# Editing a nanobody against a relaxase domain protein

The target is a relaxase/mobilization nuclease domain-containing protein from *Limimaricola cinnabarinus*.

Target sequence: MRAHNREVGDARQLTGYMYKSGAEPLGGSLYWRGRDDLTARLVRLGGGRPFLHITLSLPEGTRASDSVALRMIATELSHRGVDPHAIPWAAVRHTDRTCDHVHVGLTQATFLGRPVDLNLTCAQSHANDRKLRAIF

Starting nanobody, numbered sequentially: QVQLVESGGALVQPGGSLRLSCAASGFTISNAILRWYRQAPGKEREWVAGMSKIIGGSSYEDSVKGRFTISRDDARNTVYLQMNSLKPEDTAVYYCNVMTRDDYWGQGTQVTVSS

Predicted structure:
């Protein structure tokens, strides 16, 4: 699975990336109705911190059910140290001419608004590369 | 009218077990995201466990992994938290949280672990 990760400071910009090119809502730890509702939920849950945008290319043959795709994404997030039930995230599916790929938007806060530093603090600067891109 | 009612909180000795229940009415939990939280006296509410059919699997806060199990009974429309090997630091009010299109909370149930 190939990934591209970035921080996004604005929820509207994040959902703009996610909904580009006719995205199909997939799901996540959030429920939402359309781009505007997702944007509002991310603003509410974001805790004033930057959002994370992850683009994942799914393995060939993953055009099965939405539930299978969501479980694969949740497993991948777990492998990257993201608790898929504790942290707000949403995924949309893009089906272009080559393969399925998904856009995942996450907050850097729990559902209770407590900060989560997925890029790790400066106190851990002597540790190995802990940036979101390396961990996600 | 939507309602979540937790039950099963009690006083229990260290090392004991307890099963919390969260009965939902006014909506079906089958497609909801299910969570348990707790709040100890003088502390912030913290996430304990979560599950959903949509994401699959279950997740636990590190301090309860291996001791607590979240589960569901869709026929009874109820969420459970099985708590084993209880410790004094597990003393808290436990809250059921169920997220659908809306975010629902119960009133909480008190768990006290004391000798």
């Amino acid at each position: 699975m190939r990934a591209h990760n970035r921080e996004v400071g604005d929820a509207r910009q994040l959902t703009g990336y996610m909904y580009k090119s006719g995205a199909e809502p997939l799901g996540g730890s959030l429920y939402w109705r359309g781009r505007d509702d997702l944007t509002a939920r991310l603003v509410r849950l974001g805790g004033g911190r930057p959002f994370l945008h992850i683009t994942l290319s799914l393995p060939e043959g993953t055009r099965a059910s939405d539930s299978v795709a969501l479980r694969m994404i949740a497993t991948e997030l777990s492998h990257r140290g993201v608790d898929p039930h504790a942290i707000p995230w949403a995924a949309v599916r893009h089906t272009d001419r080559t393969c399925d790929h998904v856009h995942v938007g996450l907050t850097q806060a729990t559902f209770l608004g407590r900060p989560v530093d997925l890029n790790l603090t400066c106190a851990q600067s002597h540790a190995n590369d802990r940036k979101l891109r390396a961990i996600f | 009218q939507v309602q979540l009612v937790e039950s099963g909180g009690a006083l229990v000795q260290p090392g004991g077990s307890l099963r919390l229940s969260c009965a939902a009415s006014g909506f079906t939990i089958s497609n909801a995201i299910l969570r348990w939280y707790r709040q100890a006296p003088g502390k912030e509410r913290e996430w304990v466990a979560g599950m959903s059919k949509i994401i699959g699997g279950s997740s636990y806060e590190d301090s309860v992994k291996g001791r607590f199990t979240i589960s569901r009974d869709d026929a009874r429309n109820t969420v459970y938290l099985q708590m084993n090997s209880l410790k004094p630091e597990d003393t808290a009010v436990y809250y059921c949280n169920v997220m659908t299109r809306d975010d629902y909370w119960g009133q909480g149930t008190q768990v006290t672990v004391s000798s």

All structures and outcomes here are predictions, with no binding measurements behind them.

## Round 1: Arg35 to Trp, Met99 to Gln

In the starting design, the first baseline, binder Arg35 hydrogen-bonds to the target backbone at Ser29 and His85 and lies against Phe111. Binder Met99 touches target Leu30 and Phe111.

Predicted affinity decreases sharply, and no reliable complex emerges. Losing arginine's hydrogen bonds or making a hydrophobic contact polar could each be responsible.

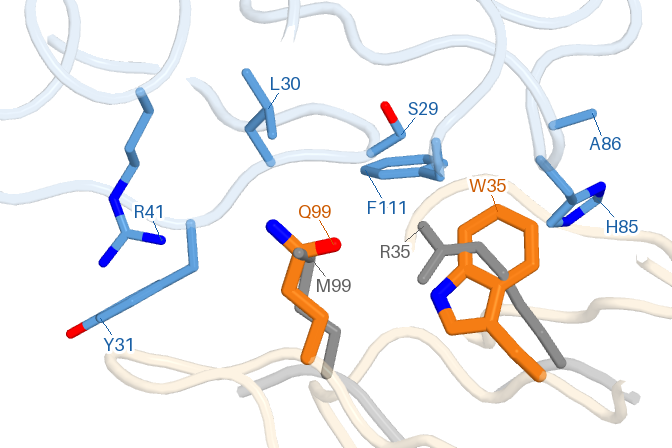
Arg35 to Trp and Met99 to Gln near target Ser29, His85 and Phe111, with old side chains gray, new ones orange and target residues blue. Throughout, dashed lines are the polar contacts of just the one model drawn; some don't hold up in repeat predictions, and the text doesn't count them.

## Round 2: Met99 to Leu, Thr100 to Ile

Both edits fall in CDR3, where Met99 meets target Leu30 and Phe111 and Thr100 only grazes target Tyr31.

The variant ranks far lower and cannot be placed with confidence. Leucine is also hydrophobic, so methionine's unbranched shape may matter, although the edits cannot be separated.

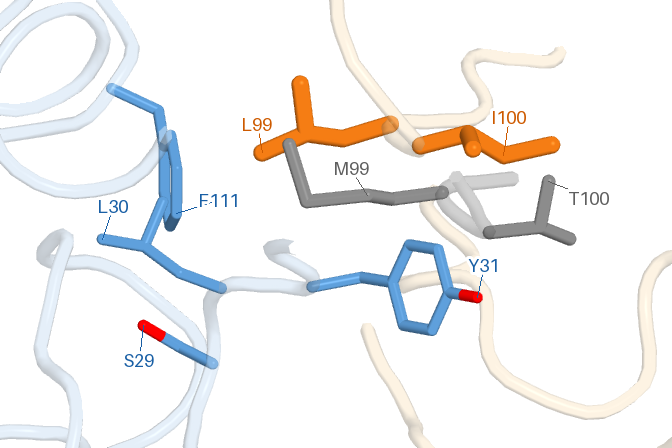
Met99 to Leu and Thr100 to Ile near target Leu30, Tyr31 and Phe111.

## Round 3: Arg35 to Thr, Thr100 to Ile

Arg35 reaches from CDR1 to the target backbone, while Thr100 is peripheral.

A large decrease in predicted affinity follows, with the binding geometry unresolved. Threonine is probably too short to span the gap that arginine crosses.

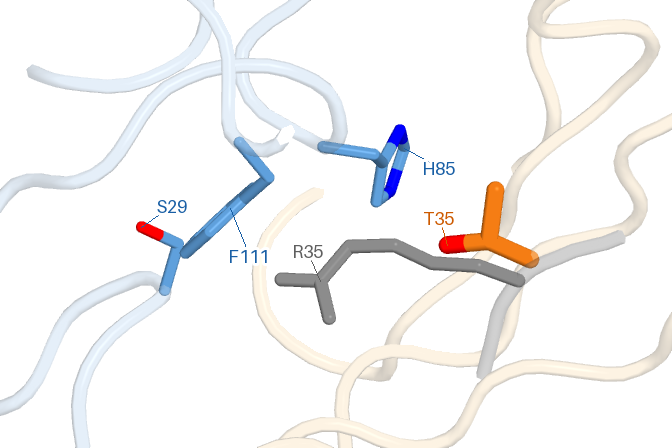
Arg35 to Thr near target Ser29, His85 and Phe111.

## Round 4: Asn31 to Gly, Thr100 to Leu

Binder Asn31, in CDR1, shares a backbone hydrogen bond with target Tyr31, which binder Thr100 brushes.

This design ranks lower, and its placement is uncertain. Glycine may loosen the loop, but no dependable contacts confirm this.

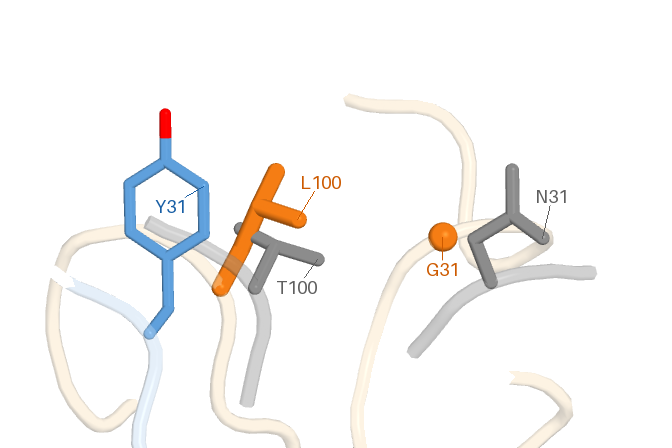
Asn31 to Gly and Thr100 to Leu beside target Tyr31.

## Round 5: Arg35 to Phe, Ser52 to Ile

Binder Arg35 and Ser52, in CDR2, both engage target His85 through hydrogen bonds involving backbone.

Predicted affinity decreases. Phe35 rests against target His85 and Phe111, and Ile52 against target Ser29 and His85. Nonpolar packing apparently does not repay the lost hydrogen bonds.

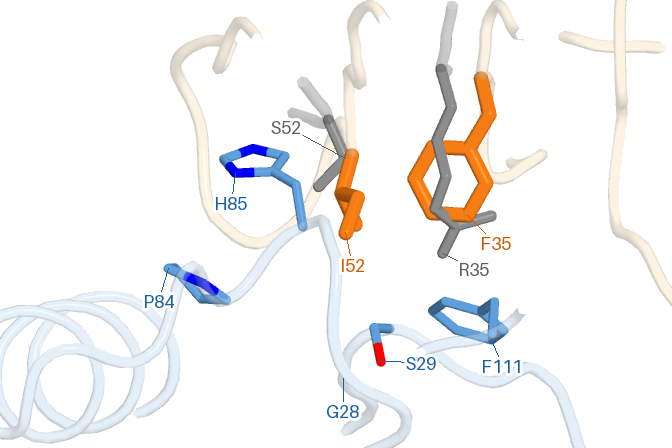
Arg35 to Phe and Ser52 to Ile near target Ser29, His85 and Phe111.

## Round 6: Gly57 to Ala, Met99 to Ala

Gly57 in CDR2 skims target His85, while binder Met99 contacts target Leu30 and Phe111.

The pair ranks lower. Ala57 gains a backbone hydrogen bond to His85, but Ala99 only grazes target Tyr31. The lost hydrophobic packing probably outweighs the new bond.

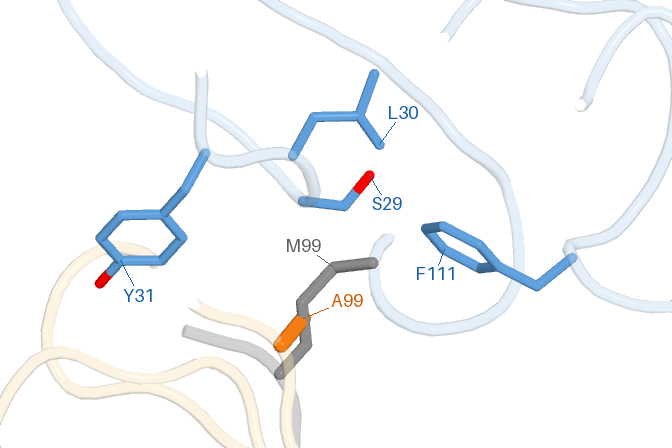
Met99 to Ala near target Leu30, Tyr31 and Phe111.

## Round 7: Ser52 to Asp, Thr100 to Val

Binder Ser52 has a backbone hydrogen bond with target His85, and Thr100 lightly touches target Tyr31.

Predicted affinity decreases steeply, leaving no trustworthy pose. One possible cause is the cost of stripping water from a charged aspartate at the interface.

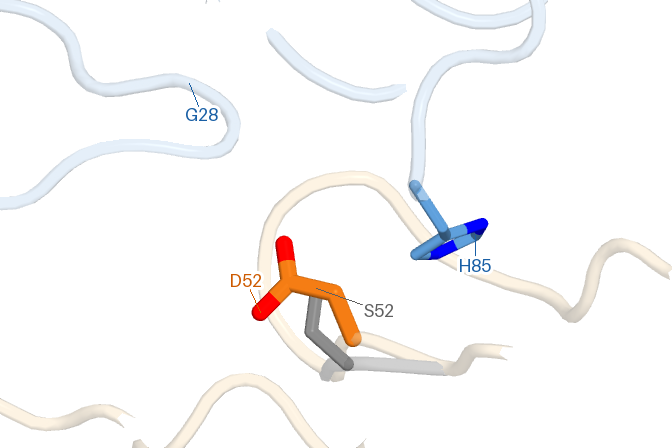
Ser52 to Asp, overlaid on the baseline pose, near target Gly28 and His85.

## Round 8: Ala32 to Phe, Ser59 to Pro

Ala32 in CDR1 makes marginal contact with target Tyr31. Ser59 in CDR2 hydrogen-bonds to target Asp83 and His85.

The result ranks far lower, without a settled binding mode. Proline lacks serine's hydrogen-bond donors and phenylalanine may crowd CDR1, so either could contribute.

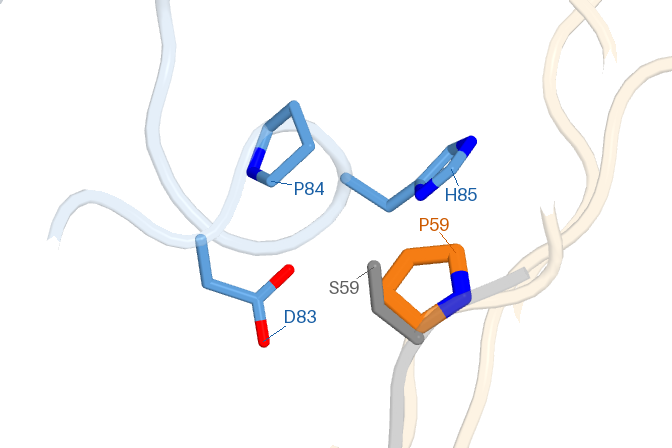
Ser59 to Pro, overlaid on the baseline pose, near target Asp83, Pro84 and His85.

## Round 9: Ile33 to Trp, Gly50 to Pro

Ile33 in CDR1 sits against target Ser29 and Tyr31, and Gly50 in CDR2 just reaches target His85.

Predicted affinity decreases greatly, and the complex is poorly defined. Tryptophan may be too bulky, or proline may distort the strand leading into CDR2.

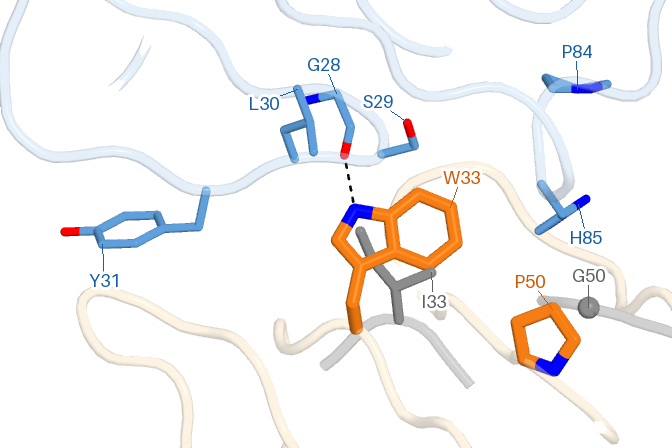
Ile33 to Trp and Gly50 to Pro near target Ser29, Tyr31 and His85.

## Round 10: Ser52 to Phe, Arg101 to Glu

Binder Ser52 bonds to target His85. Arg101 in CDR3 has a backbone hydrogen bond with target Arg41 but lies near the like charge of target Arg33.

The variant ranks lower. Glu101 forms a salt bridge with Arg33, while Phe52 trades the hydrogen bond for packing against target Ser29 and His85. Binder Trp47 and Ile55 lose contacts, suggesting that the bulky ring costs more than the charge pairing returns.

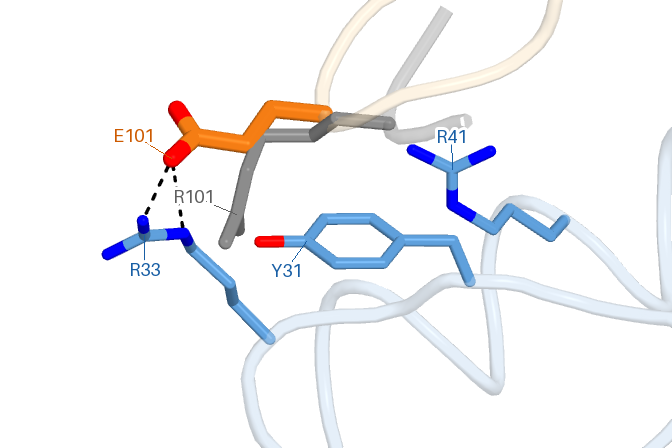
Arg101 to Glu near target Tyr31, Arg33 and Arg41.

## Round 11: Ile33 to Thr, Arg35 to Asn

Binder Ile33 covers target Ser29 and Tyr31, beside the bonds from Arg35 to the target backbone.

Predicted affinity decreases markedly, with no credible docking. The smaller polar replacements probably sacrifice both packing and reach.

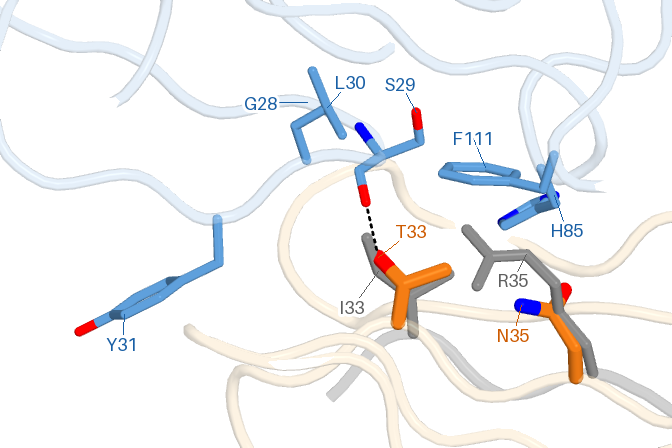
Ile33 to Thr and Arg35 to Asn near target Ser29, Tyr31, His85 and Phe111.

## Round 12: Leu34 to Met, Arg101 to Glu

Leu34 in CDR1 has no consistent target contact, and binder Arg101 faces the positive charge of target Arg33.

Predicted affinity increases, and both edits enter the baseline. Glu101 forms a salt bridge with Arg33 and both touches and hydrogen-bonds to target Tyr31. Binder Gly56 and Gly57 gain backbone hydrogen bonds to target His85, although Arg35 loses its bond to target Ser29.

Replacing repulsion with attraction is the likely benefit, perhaps masked by Phe52 in round 10. Met34 still has no regular target contact, but an indirect contribution is possible.

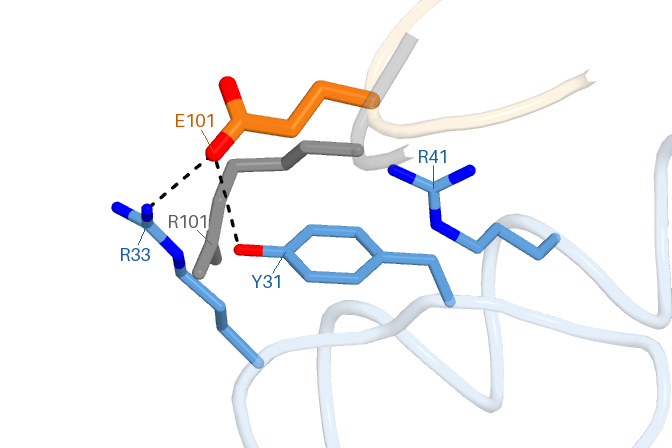
Arg101 to Glu beside target Tyr31, Arg33 and Arg41.

## Round 13: Met51 to Thr, Thr100 to Ile

Met51 in CDR2 grazes target His85, and binder Thr100 skirts target Tyr31 and Arg41.

This design ranks higher and becomes the baseline. The contacts are essentially unchanged and do not explain the gain. Since Ile100 is tolerated here, its partner edits become the likelier causes of the losses in rounds 2 and 3, though the background differs.

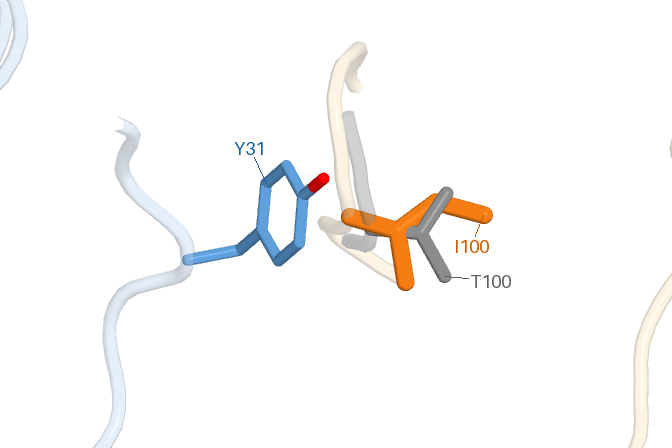
Thr100 to Ile beside target Tyr31.

## Round 14: Arg35 to Thr, Ile100 to Lys

Binder Arg35 now bonds to the backbone of target His85 and leans on Phe111. Ile100 brushes target Tyr31 and Arg41.

Against the new baseline, predicted affinity decreases. Lys100 gains a backbone hydrogen bond to Arg41, but Thr35 scarcely reaches His85, and binder Trp105 loses target Leu112. Arginine's length again appears important.

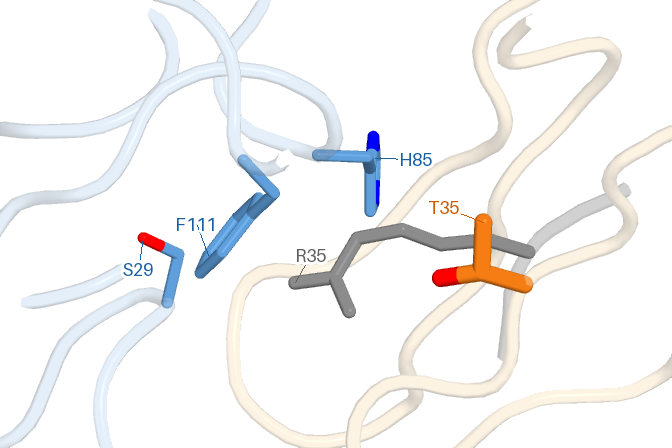
Arg35 to Thr beside target Ser29, His85 and Phe111.

## Round 15: Met99 to Ala, Ile100 to Thr

Binder Met99 now nestles against target Leu45 and Phe111, while Ile100 stays at the margin.

The variant ranks far lower. Both replacements only skim target Tyr31, and hydrogen bonds gained elsewhere do not compensate. As in round 6, vacating the hydrophobic patch is the probable cost, though reverting position 100 may add to it.

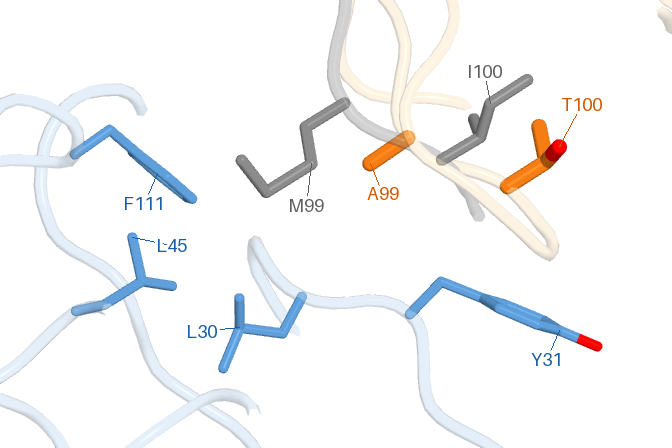
Met99 to Ala and Ile100 to Thr near target Tyr31, Leu45 and Phe111.

## Round 16: Arg35 to Gln, Ser58 to Thr

Binder Arg35 engages target His85 and Phe111, whereas Ser58 in CDR2 hardly meets His85.

Predicted affinity decreases sharply, and no dependable pose remains. Glutamine can donate hydrogen bonds, so polarity without arginine's length and charge may be insufficient, although Thr58 could also contribute.

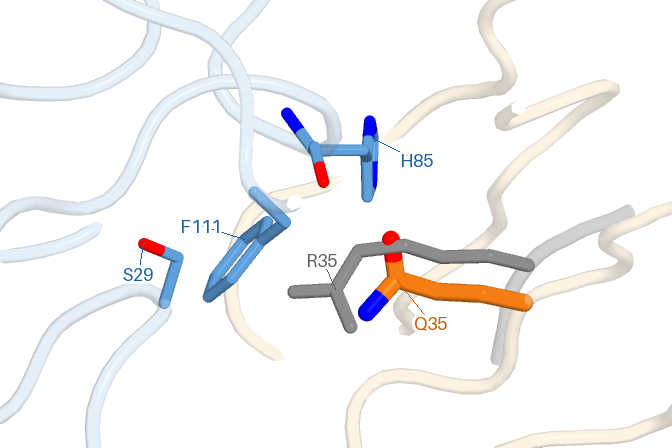
Arg35 to Gln near target Ser29, His85 and Phe111.

## Round 17: Ser58 to Lys, Ser59 to Lys

Binder Ser58 lies at the edge of target His85, while Ser59 presses against it and hydrogen-bonds to it.

The design ranks far lower, with its orientation uncertain. Two long, positive side chains may not fit where a small hydroxyl approaches the target closely.

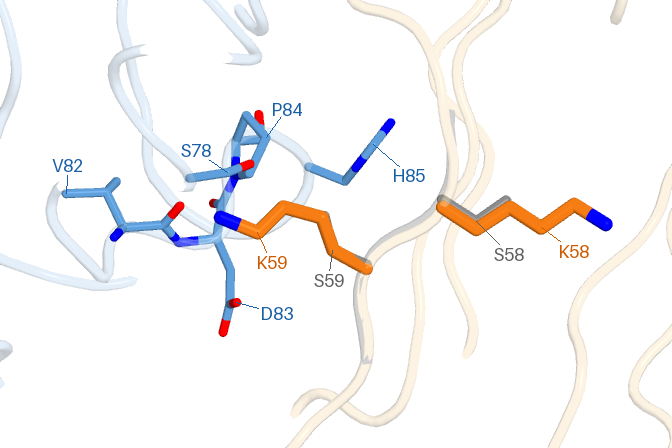
Ser58 to Lys and Ser59 to Lys, overlaid on the baseline pose, near target Asp83, Pro84 and His85.

## The final design

The best design comes from round 13 and carries Leu34 to Met, Met51 to Thr, Thr100 to Ile and Arg101 to Glu. It ranks far higher than the start, and its interface is predicted with moderate confidence.

Final sequence: QVQLVESGGALVQPGGSLRLSCAASGFTISNAIMRWYRQAPGKEREWVAGTSKIIGGSSYEDSVKGRFTISRDDARNTVYLQMNSLKPEDTAVYYCNVMIEDDYWGQGTQVTVSS

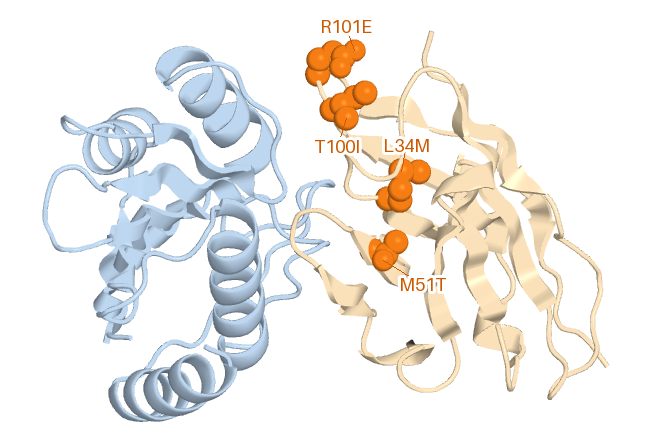
The final complex, with the target pale blue, the binder pale orange and side chains that differ from the start as orange spheres.

## What the target wants from a binder

The predictions favor long side chains around target Phe111: Arg35, which also bonds to the backbone of target His85, and hydrophobic Met99, which also meets target Leu45. Every variant replacing either ranks lower, though always alongside a second edit.

Around target His85, they favor small hydrogen-bonding residues in CDR2, namely Gly56, Gly57 and Ser59, with hydrophobic packing from binder Ile33 and Ile55. At binder position 101, glutamate is preferred to arginine. The final model shows it against target Tyr31 with a backbone bond to Arg41 but without the Arg33 salt bridge, so removing repulsion may matter more than forming that pair.

The unedited framework also contributes: Tyr37, Arg45 and Trp105 surround target Leu112, Trp47 covers target Asp83 and Ala86, and Glu46 pairs with target Arg114.

The predictions argue against shortening binder residues 35 or 99, placing bulk or charge at 52 or 59, introducing proline into CDR2, and setting a positive charge beside target Arg33.